# Tuning an antibody Fv against a DUF3791 protein

The target was a DUF3791 domain-containing protein from Bacteroidales. The site spanned several helical stretches, a loop near the N-terminus and a short, tyrosine-bearing loop between helices.

Target sequence: MIEQNQQNDPVKSPEIQEMIISNRIGQISAELAKRLNIAPERALELFYESKTCADLHDKRTGLYMYSNLYVADEFMREKEY

Starting Fv: VH: QVQLQESGPGLVAPSQSLSITCTVSGFSLTSYAINWVRQPPGKGLEWLGMIGNRGTTIYNSALKSRLSISKDNSKSQVFLKMNSLHTDDTARYYCARGDIIGLEYWGQGTTVTVSS VL: DIVLTQSPASLSASVGETVTITCRASGNILNQLAWYQQKQGKSPQLLVYYASFLLDGVPSRFSGSGSGTQYSLKINSLQPDDFGSYYCQHLYSHPYTFGGGTKLEIK

The predicted pose of the binder on its target:
């Protein structure tokens, strides 16, 4: 959207950007596993299938701008926990 | 090219309200979050809150009852309002662009002195 | 709220020395930590994100490390331009609080 006009974006490496999102997904899933008292692999599966995870990837939503705990809260709201 | 500039009242009496405007250029407020941070003279940095691309705000819980952050995307302006000022609110106030990675672009800050 | 404790509050060092500044978190922040430099009379500048990644343009003599609750900023071969204050900030949860700062004085 504005990435080429923002050549001074401090995180330009696609590899670093991919690492950040992968770390976020794993960390959110681990937090959800604790809250729901389920296996981390199951929490990851639930999170991957959620609208919250889709919104995290869709930059238009802006969800990625907020903390992992905020995103975990949004997942809990989506699933009515 | 990315720039942020704060504009505020300078001197304000206690119990009154503070309003500061952050004017941005080189990017759109519909694509980036803006944070507010203050620094009392000779002291450290205090995070006040943020506003996301779609206007969702988060505030520092210690100040939430007195703070309001809003914006006007078409004017490229973000607003900080703080009510019921105390002399402890004397500080340099910054706006900064950033999110969960960190605050990568800062304005020069504007000093607000709360004194009778 | 997560509290960040920086140490030391101040230090003096000579050009060419190596210094280490620490930031301890009151809970696990999972590497969601940034470091800033603030020179006298200027705005803070982001140096390190995600505990260990340098922003483009930051000299390689700066390095961030740590995990869990313990984080460090190391400055190798200190230069005159490195003096000022350093702050850590976590971005693990809201509010995104800062450490109390470390003032680095260069002789």
């Amino acid at each position: 959207m504005i990435e080429q006009n923002q050549q001074n974006d401090p995180v330009k490496s696609p590899e670093i950007q991919e690492m950040i999102i992968s770390n976020r997904i794993g960390q959110i899933s681990a937090e959800l596993a604790k809250r729901l008292n389920i296996a981390p692999e199951r929490a990851l599966e639930l999170f991957y299938e959620s609208k919250t995870c889709a919104d995290l990837h869709d930059k238009r939503t802006g969800l990625y701008m907020y903390s992992n705990l905020y995103v975990a809260d949004e997942f809990m709201r989506e699933k009515e926990y | 090219q990315v720039q942020l500039q704060e504009s505020g009242p300078g001197l304000v009496a206690p119990s009154q309200s503070l309003s500061i405007t952050c004017t941005v250029s080189g990017f759109s407020l519909t694509s980036y979050a803006i944070n507010w941070v203050r620094q009392p003279p000779g002291k450290g940095l205090e995070w006040l809150g943020m506003i996301g691309n779609r206007g969702t705000t988060i505030y520092n819980s210690a100040l939430k009852s007195r703070l309001s952050i809003s914006k006007d995307n078409s004017k490229s302006q973000v607003f900080l309002k703080m009510n019921s000022l105390h002399t402890d609110d004397t500080a340099r106030y910054y706006c900064a662009r950033g999110d969960i990675i960190g605050l990568e672009y800062w304005g020069q800050g504007t000093t607000v002195t709360v004194s009778s | 709220d997560i509290v960040l404790t920086q140490s030391p509050a101040s230090l003096s060092a000579s050009v060419g020395e190596t210094v280490t500044i620490t930031c301890r978190a009151s809970g696990n922040i999972l590497n969601q930590l940034a470091w800033y430099q603030q020179k006298q009379g200027k705005s803070p500048q982001l140096l390190v994100y995600y505990a260990s990644f340098l922003l483009d343009g930051v000299p390689s003599r700066f390095s961030g490390s740590g995990s869990g609750t313990q984080y460090s900023l190391k400055i190798n071969s200190l230069q005159p331009d490195d003096f000022g204050s350093y702050y850590c900030q976590h971005l693990y949860s809201h509010p995104y609080t800062f450490g109390g700062g470390t003032k680095l004085e260069i002789k």

All structures and binding changes here were computational predictions rather than experimental observations. Antibody residues are marked HC (heavy chain) or LC (light chain), and unmarked residues belong to the target. Numbering is sequential along each chain.

At the start, HC CDR2 gripped Met65 and Tyr66, LC CDR3 covered Tyr66 through Tyr70, and the other light-chain loops reached Ile16, Met19 and Gln27. Each design was compared with its parent, the best design up to that point.

## 1. LC Y96R

With LC Y96R, predicted binding was essentially unchanged, and the parent stayed. The CDR3 tyrosine had rested on Ser67 and hydrogen-bonded to its backbone. Arginine bonded to the Met65 backbone instead, plausibly an even trade.

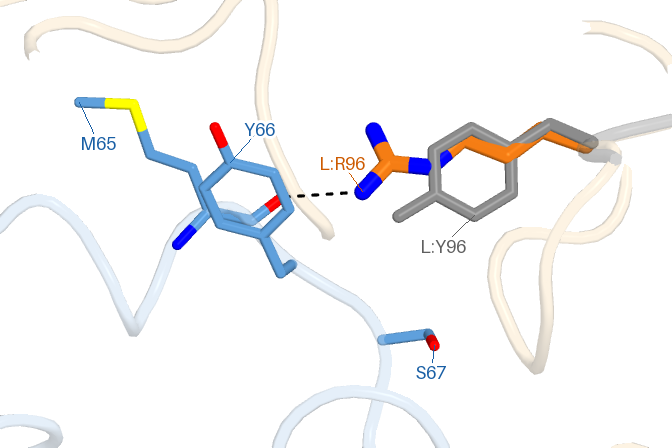
LC Y96R near Met65, Tyr66 and Ser67, with the old side chain gray, the new one orange and target residues blue. The close-ups each come from a single predicted structure, whose polar contacts are dashed; the discussion ignores those that don't recur across predictions.

## 2. HC S28K, I51M; LC L30I, L55W

Combining HC S28K and I51M with LC L30I and L55W greatly reduced predicted binding. Neither new heavy-chain residue held a contact, LC Ile30 still met Gln27, and the bulkier LC Trp55 lay against Val11 rather than Pro10. Elsewhere, Tyr66 lost its hydrogen bond to the HC Gly52 backbone and its packing with LC His94. That looser grip may explain the drop, though no single change could be blamed.

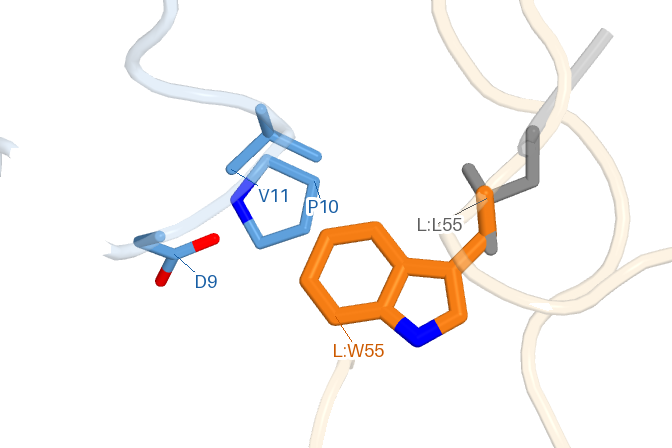
LC L55W beside target Asp9, Pro10 and Val11.

## 3. HC M50T, N53F, R54L, I58L

The CDR2 changes HC M50T, N53F, R54L and I58L ranked far worse. No reliable bound structure emerged, so the new contacts were unknown. The original residues had contacted Arg60, Thr61, Met65, Tyr66 and Tyr70, and reshaping so much of that surface at once probably spoiled the fit.

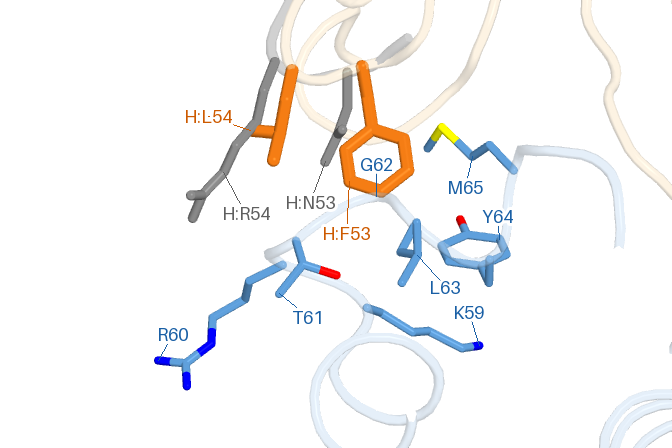
HC N53F and R54L laid onto the parent's pose, beside target Lys59 through Met65.

## 4. HC R97S, D99K; LC L30M, L91A

Predicted binding fell sharply with HC R97S and D99K plus LC L30M and L91A. In the parent, HC Asp99 had lain against Met65 and LC Leu30 against Gln27. The variant could not be placed with confidence. Rearranged charges in HC CDR3 might have disturbed that loop, but this was only a guess.

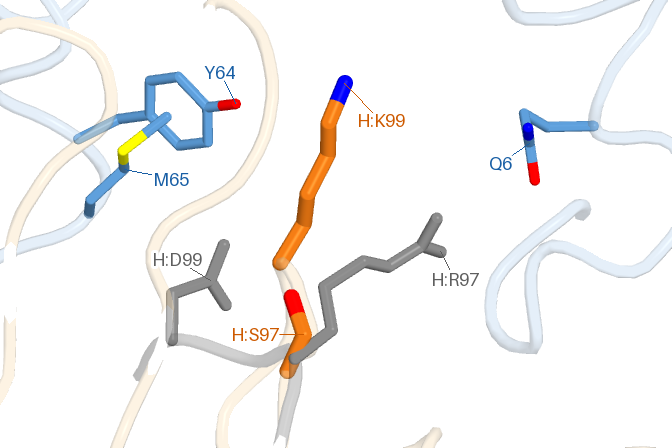
HC D99K and R97S laid onto the parent's pose, near target Gln6, Tyr64 and Met65.

## 5. HC Y32M, I51S, D99I; LC Y50L

HC Y32M, I51S and D99I with LC Y50L ranked about level with the parent and were not kept. HC Met32 reached Tyr64, HC Ile99 traded Met65 for Pro10, and LC Leu50 settled against Ile20. HC Arg54 gained salt bridges to target Asp55 and Glu74. Lost packing between HC Ile100 and Tyr66, and between LC Ser93 and Leu69, may have offset those gains.

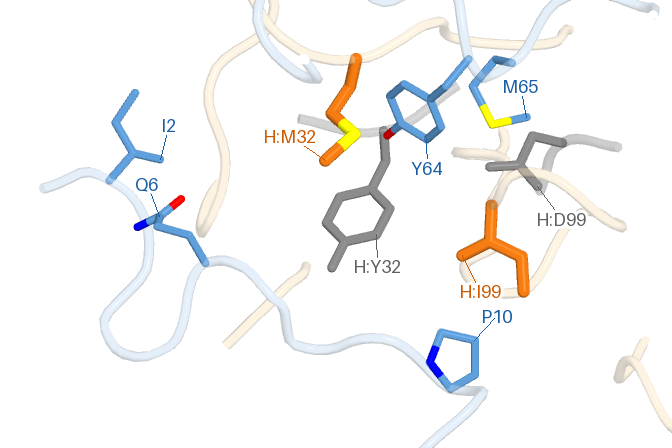
HC Y32M and D99I with target Pro10, Tyr64 and Met65.

## 6. HC A33E; LC L30Y, F53Y, L55T

The design carrying HC A33E and LC L30Y, F53Y and L55T ranked far worse. Its binding geometry was uncertain. Previously, LC Phe53 had covered Ile16 and Met19, LC Leu55 had met Pro10, and HC Ala33 had grazed Met65. Those nonpolar partners may have been poorly served by added hydroxyls and a charge.

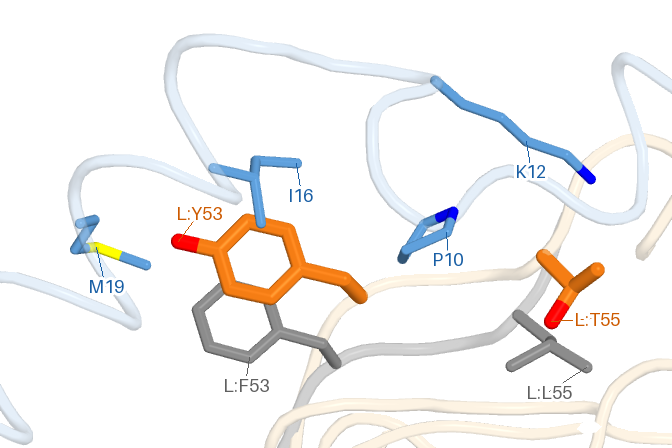
LC F53Y and L55T with target Pro10, Lys12, Ile16 and Met19.

## 7. HC I51F

HC I51F alone left predicted binding about unchanged and was not carried forward. The CDR2 isoleucine had only brushed Tyr66, and phenylalanine made no lasting contact. Nearby, HC Met50 gained Met65 and HC Arg54 formed salt bridges with target Asp55 and Glu74, while some packing on Tyr66 and Leu69 disappeared. As in design 5, extra salt bridges came with no net benefit.

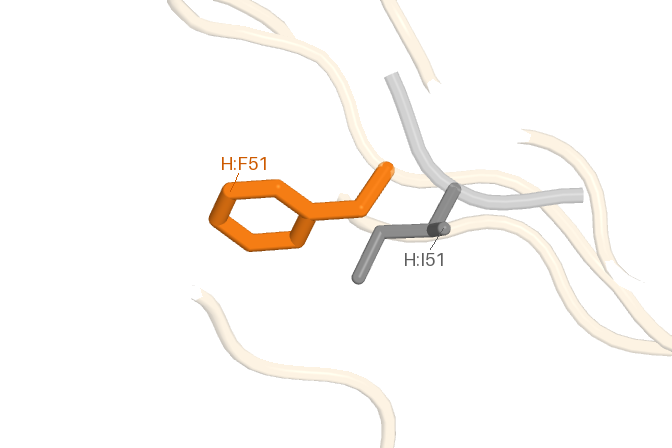
HC I51F, with no target residue close enough to draw.

## 8. HC I51F, G52R, T56S, I100P

Together, HC I51F, G52R, T56S and I100P strongly reduced predicted binding. No dependable pose was found. HC Gly52 and HC Thr56 had both made backbone hydrogen bonds to Tyr66, while HC Ile100 had touched Arg24 and Tyr66. Since HC I51F was tolerated alone, crowding by arginine or a proline-distorted CDR3 seemed likelier causes.

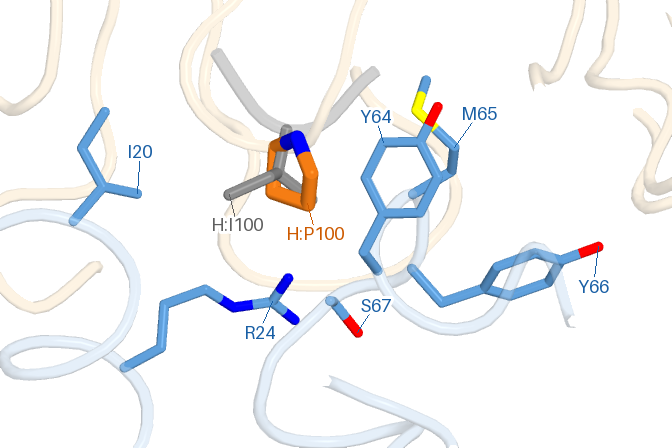
HC I100P with target Ile20, Arg24 and Tyr64 through Ser67.

## 9. HC N53Y, I100M; LC Q32A, H94E

HC N53Y and I100M, joined by LC Q32A and H94E, ranked far below the parent. The antibody shifted, and HC Met100 lay against Gln17, Ile21, Lys59 and Tyr64 instead of Arg24 and Tyr66. HC Tyr53 lacked the bond to Arg60, and LC Ala32 could not hydrogen-bond to Gln27. LC Glu94 gained bonds to Ser67 but left Tyr70. The new contacts apparently could not replace the original arrangement.

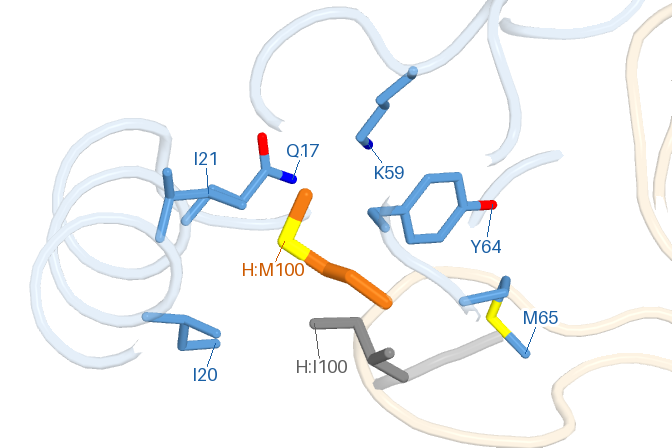
HC I100M near target Gln17, Ile21, Lys59 and Tyr64, with the parent laid onto the new pose.

## 10. HC G52S

The single change HC G52S greatly reduced predicted binding. Serine touched Tyr66, but the backbone hydrogen bond that glycine had made to it vanished, as did the contact between LC Ser93 and Leu69. Glycine fits tight spaces and allows unusual backbone angles, and either property could explain why even a small side chain was costly in this part of CDR2.

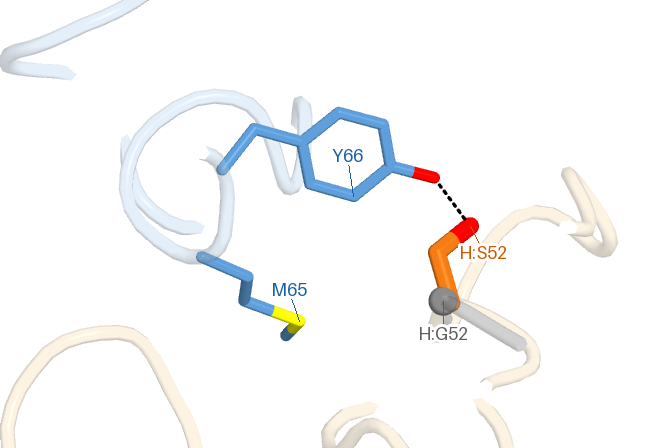
HC G52S beside target Met65 and Tyr66.

## 11. HC G26L

HC G26L improved predicted binding, and this design became the parent. The CDR1 glycine had only skimmed Gln6, and leucine had no stable target contact, so the contacts did not explain the gain. An indirect effect on loop shape was possible.

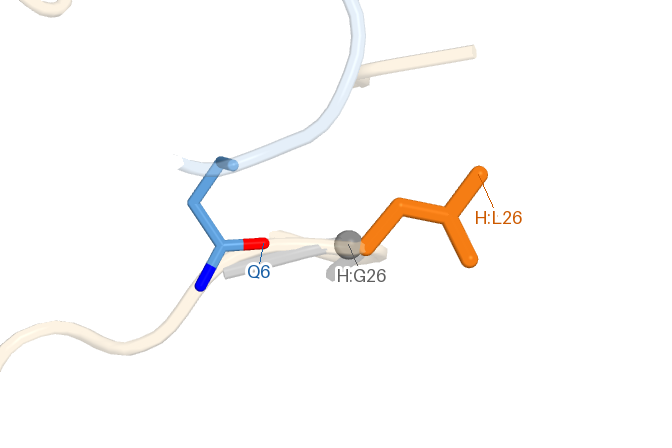
HC G26L near target Gln6.

## 12. HC S28T, R97Q, Y105D; LC Y92I

Adding HC S28T, R97Q and Y105D with LC Y92I gave a design that ranked far worse. The two HC CDR3 positions lost faint contacts with Asp9 and Pro10, and LC Ile92 only grazed Leu69, where tyrosine had packed. Hydrogen bonds from HC Asn53 to Arg60 and from LC Tyr50 to Asn23 also went. Several small losses may have added up.

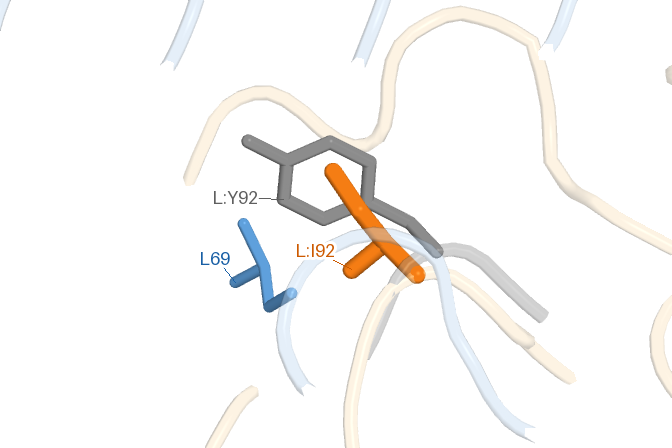
LC Y92I beside target Leu69.

## 13. HC T56M, D99T, E104D; LC D56N

Predicted binding was reduced by HC T56M, D99T and E104D with LC D56N. HC Met56 kept its hold on Tyr66, and LC Asn56 gained Asn5 and Asn8. However, the pose moved: HC Thr99 met Val11 instead of Met65, and HC Ile100 left Arg24 and Tyr66 for Ile20 and Tyr64. HC Asp104 also sat near target Asp9, where like charges may have repelled.

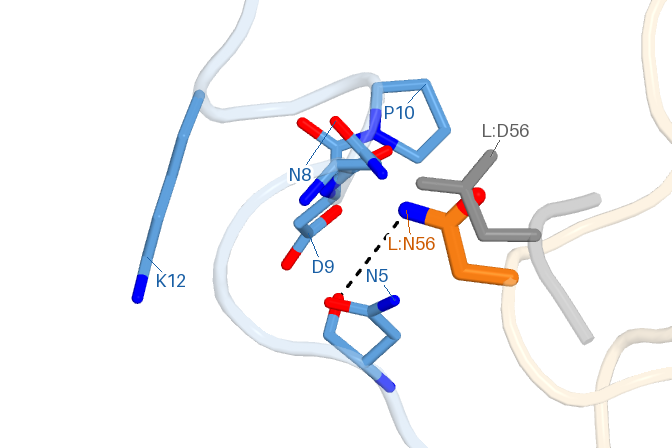
LC D56N with target Asn5, Asn8, Asp9 and Pro10.

## 14. HC G52E, N53L, D99M; LC H94N

HC G52E, N53L and D99M plus LC H94N ranked much worse. In a shifted pose, Tyr66 lost its bonds to the backbone at HC positions 52 and 56, along with packing from HC Met50. LC Asn94 abandoned the histidine's contacts with Tyr66, Ser67 and Tyr70. New packing by HC Leu53 and HC Met99 evidently did not compensate, and design 10 made the loss of glycine a reasonable suspect.

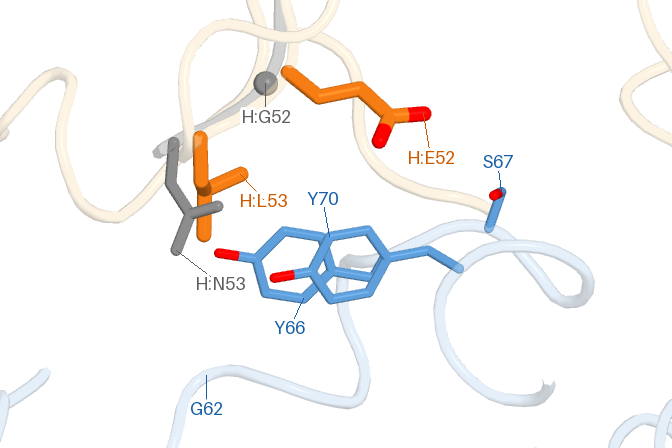
HC N53L and G52E near target Gly62, Tyr66, Ser67 and Tyr70, with the parent laid onto the new pose.

## 15. HC N53I, T56I; LC L91M, Y96F

With HC N53I and T56I plus LC L91M and Y96F, predicted binding improved, and all four changes entered the parent. HC Ile53 exchanged a hydrogen bond to the Arg60 backbone for broader packing across Thr61, Gly62 and Met65. HC Ile56 retained both packing and the backbone bond to Tyr66. LC Met91 and LC Phe96 only brushed Ser67, the latter losing tyrosine's hydrogen bond. Better nonpolar coverage by HC CDR2 was a plausible reason, though no change was tested alone.

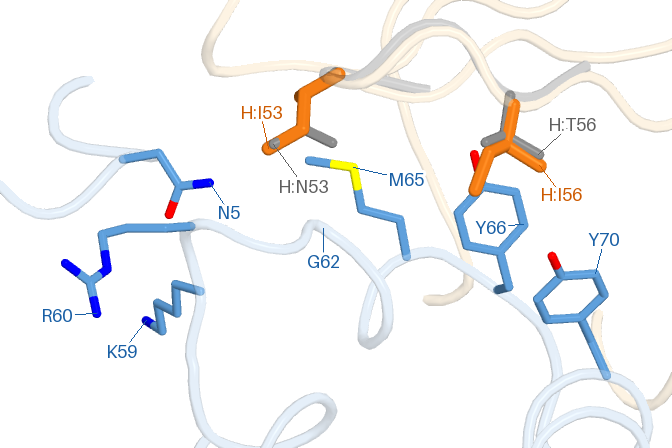
HC N53I and T56I with target Arg60, Gly62, Met65, Tyr66 and Tyr70.

## 16. HC I58L, D99S; LC Y50R, Y92V

HC I58L and D99S with LC Y50R and Y92V cut predicted binding severely. The complex could not be modelled reliably. The replaced residues had contacted Tyr66, Tyr70, Met65, Ile20 and Leu69. Putting a charge beside nonpolar Ile20 while altering the other packing may have been too disruptive.

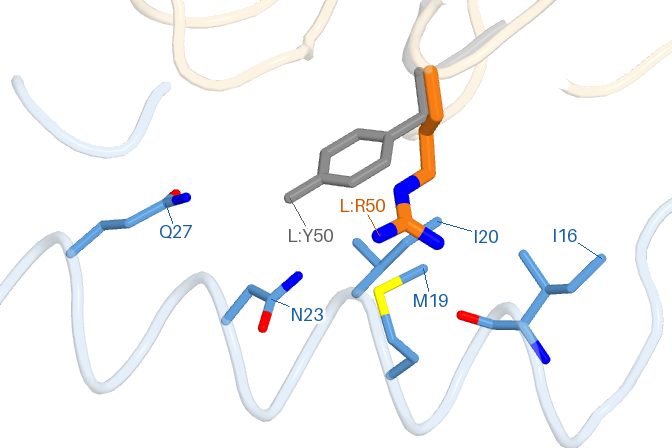
LC Y50R laid onto the parent's pose, near target Ile16, Met19, Ile20, Asn23 and Gln27.

## 17. HC I56L; LC Y49F, Y50Q, M91A

Predicted binding was roughly unchanged after HC I56L and LC Y49F, Y50Q and M91A, so the parent stayed. HC Leu56 preserved the Tyr66 interactions and reached Tyr70, while the framework residue LC Phe49 leaned on Ile16. LC Gln50 still met Ile20, and LC Ala91 remained marginal. The main contacts survived, which probably explained the tolerance.

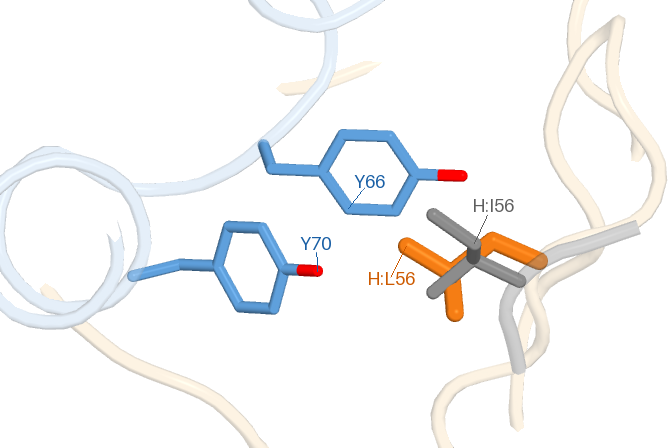
HC I56L beside target Tyr66 and Tyr70.

## 18. LC Y92R

LC Y92R ranked about the same as the parent and was not adopted. Tyrosine's packing on Leu69 gave way to glancing contacts with Ser67, Asn68 and Leu69, suggesting that this CDR3 position did not require an aromatic ring.

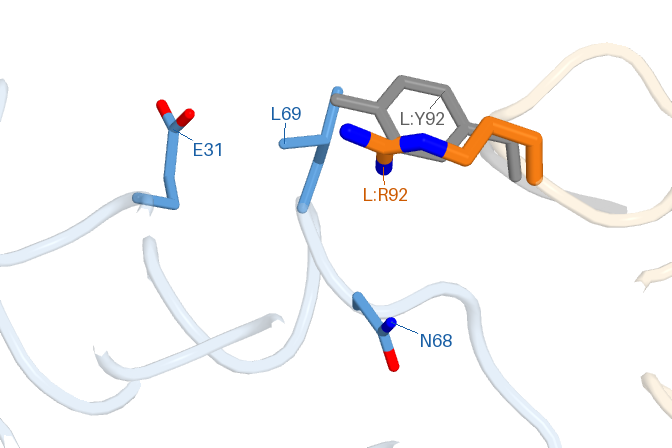
LC Y92R near target Glu31, Asn68 and Leu69.

## The resulting Fv and the target's preferences

Design 15 was the best overall, carrying HC G26L, N53I and T56I with LC L91M and Y96F. It ranked better than the start, and its interface was predicted with confidence.

Final Fv: VH: QVQLQESGPGLVAPSQSLSITCTVSLFSLTSYAINWVRQPPGKGLEWLGMIGIRGITIYNSALKSRLSISKDNSKSQVFLKMNSLHTDDTARYYCARGDIIGLEYWGQGTTVTVSS VL: DIVLTQSPASLSASVGETVTITCRASGNILNQLAWYQQKQGKSPQLLVYYASFLLDGVPSRFSGSGSGTQYSLKINSLQPDDFGSYYCQHMYSHPFTFGGGTKLEIK

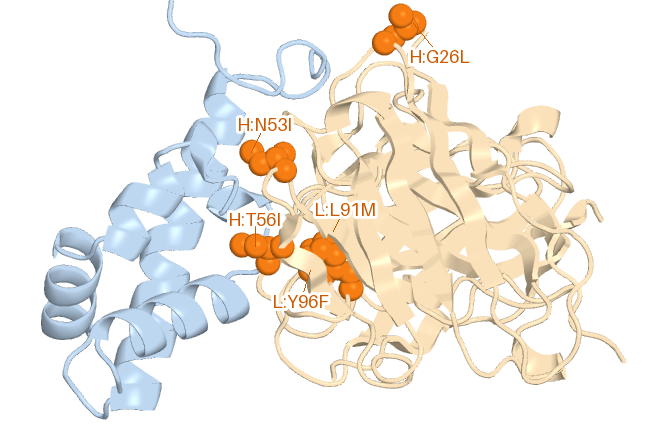
The final complex, with the target pale blue, the binder pale orange and side chains that differ from the start as orange spheres.

The predictions favored a close grip on Tyr66 and its neighbours. That meant glycine at HC 52, backbone hydrogen bonds from HC 52 and 56, and packing from HC Met50, HC Ile58, HC Ile100 and LC His94. Isoleucine or leucine suited HC 56. Isoleucine at HC 53 belonged to the best combination, but nonpolar character there was no guarantee, since sets containing phenylalanine or leucine ranked far worse.

On the neighbouring helix, the favored design kept LC Phe53 against Ile16 and Met19, an uncharged LC 50 against Ile20, and polar LC Gln32 bonded to Gln27. LC 91, 92 and 96 were more permissive, and HC Leu26 helped without a steady contact. The predictions argued against adding a side chain at HC 52, and against combinations that shifted the antibody or loosened its hold on Tyr66, even when they brought new salt bridges.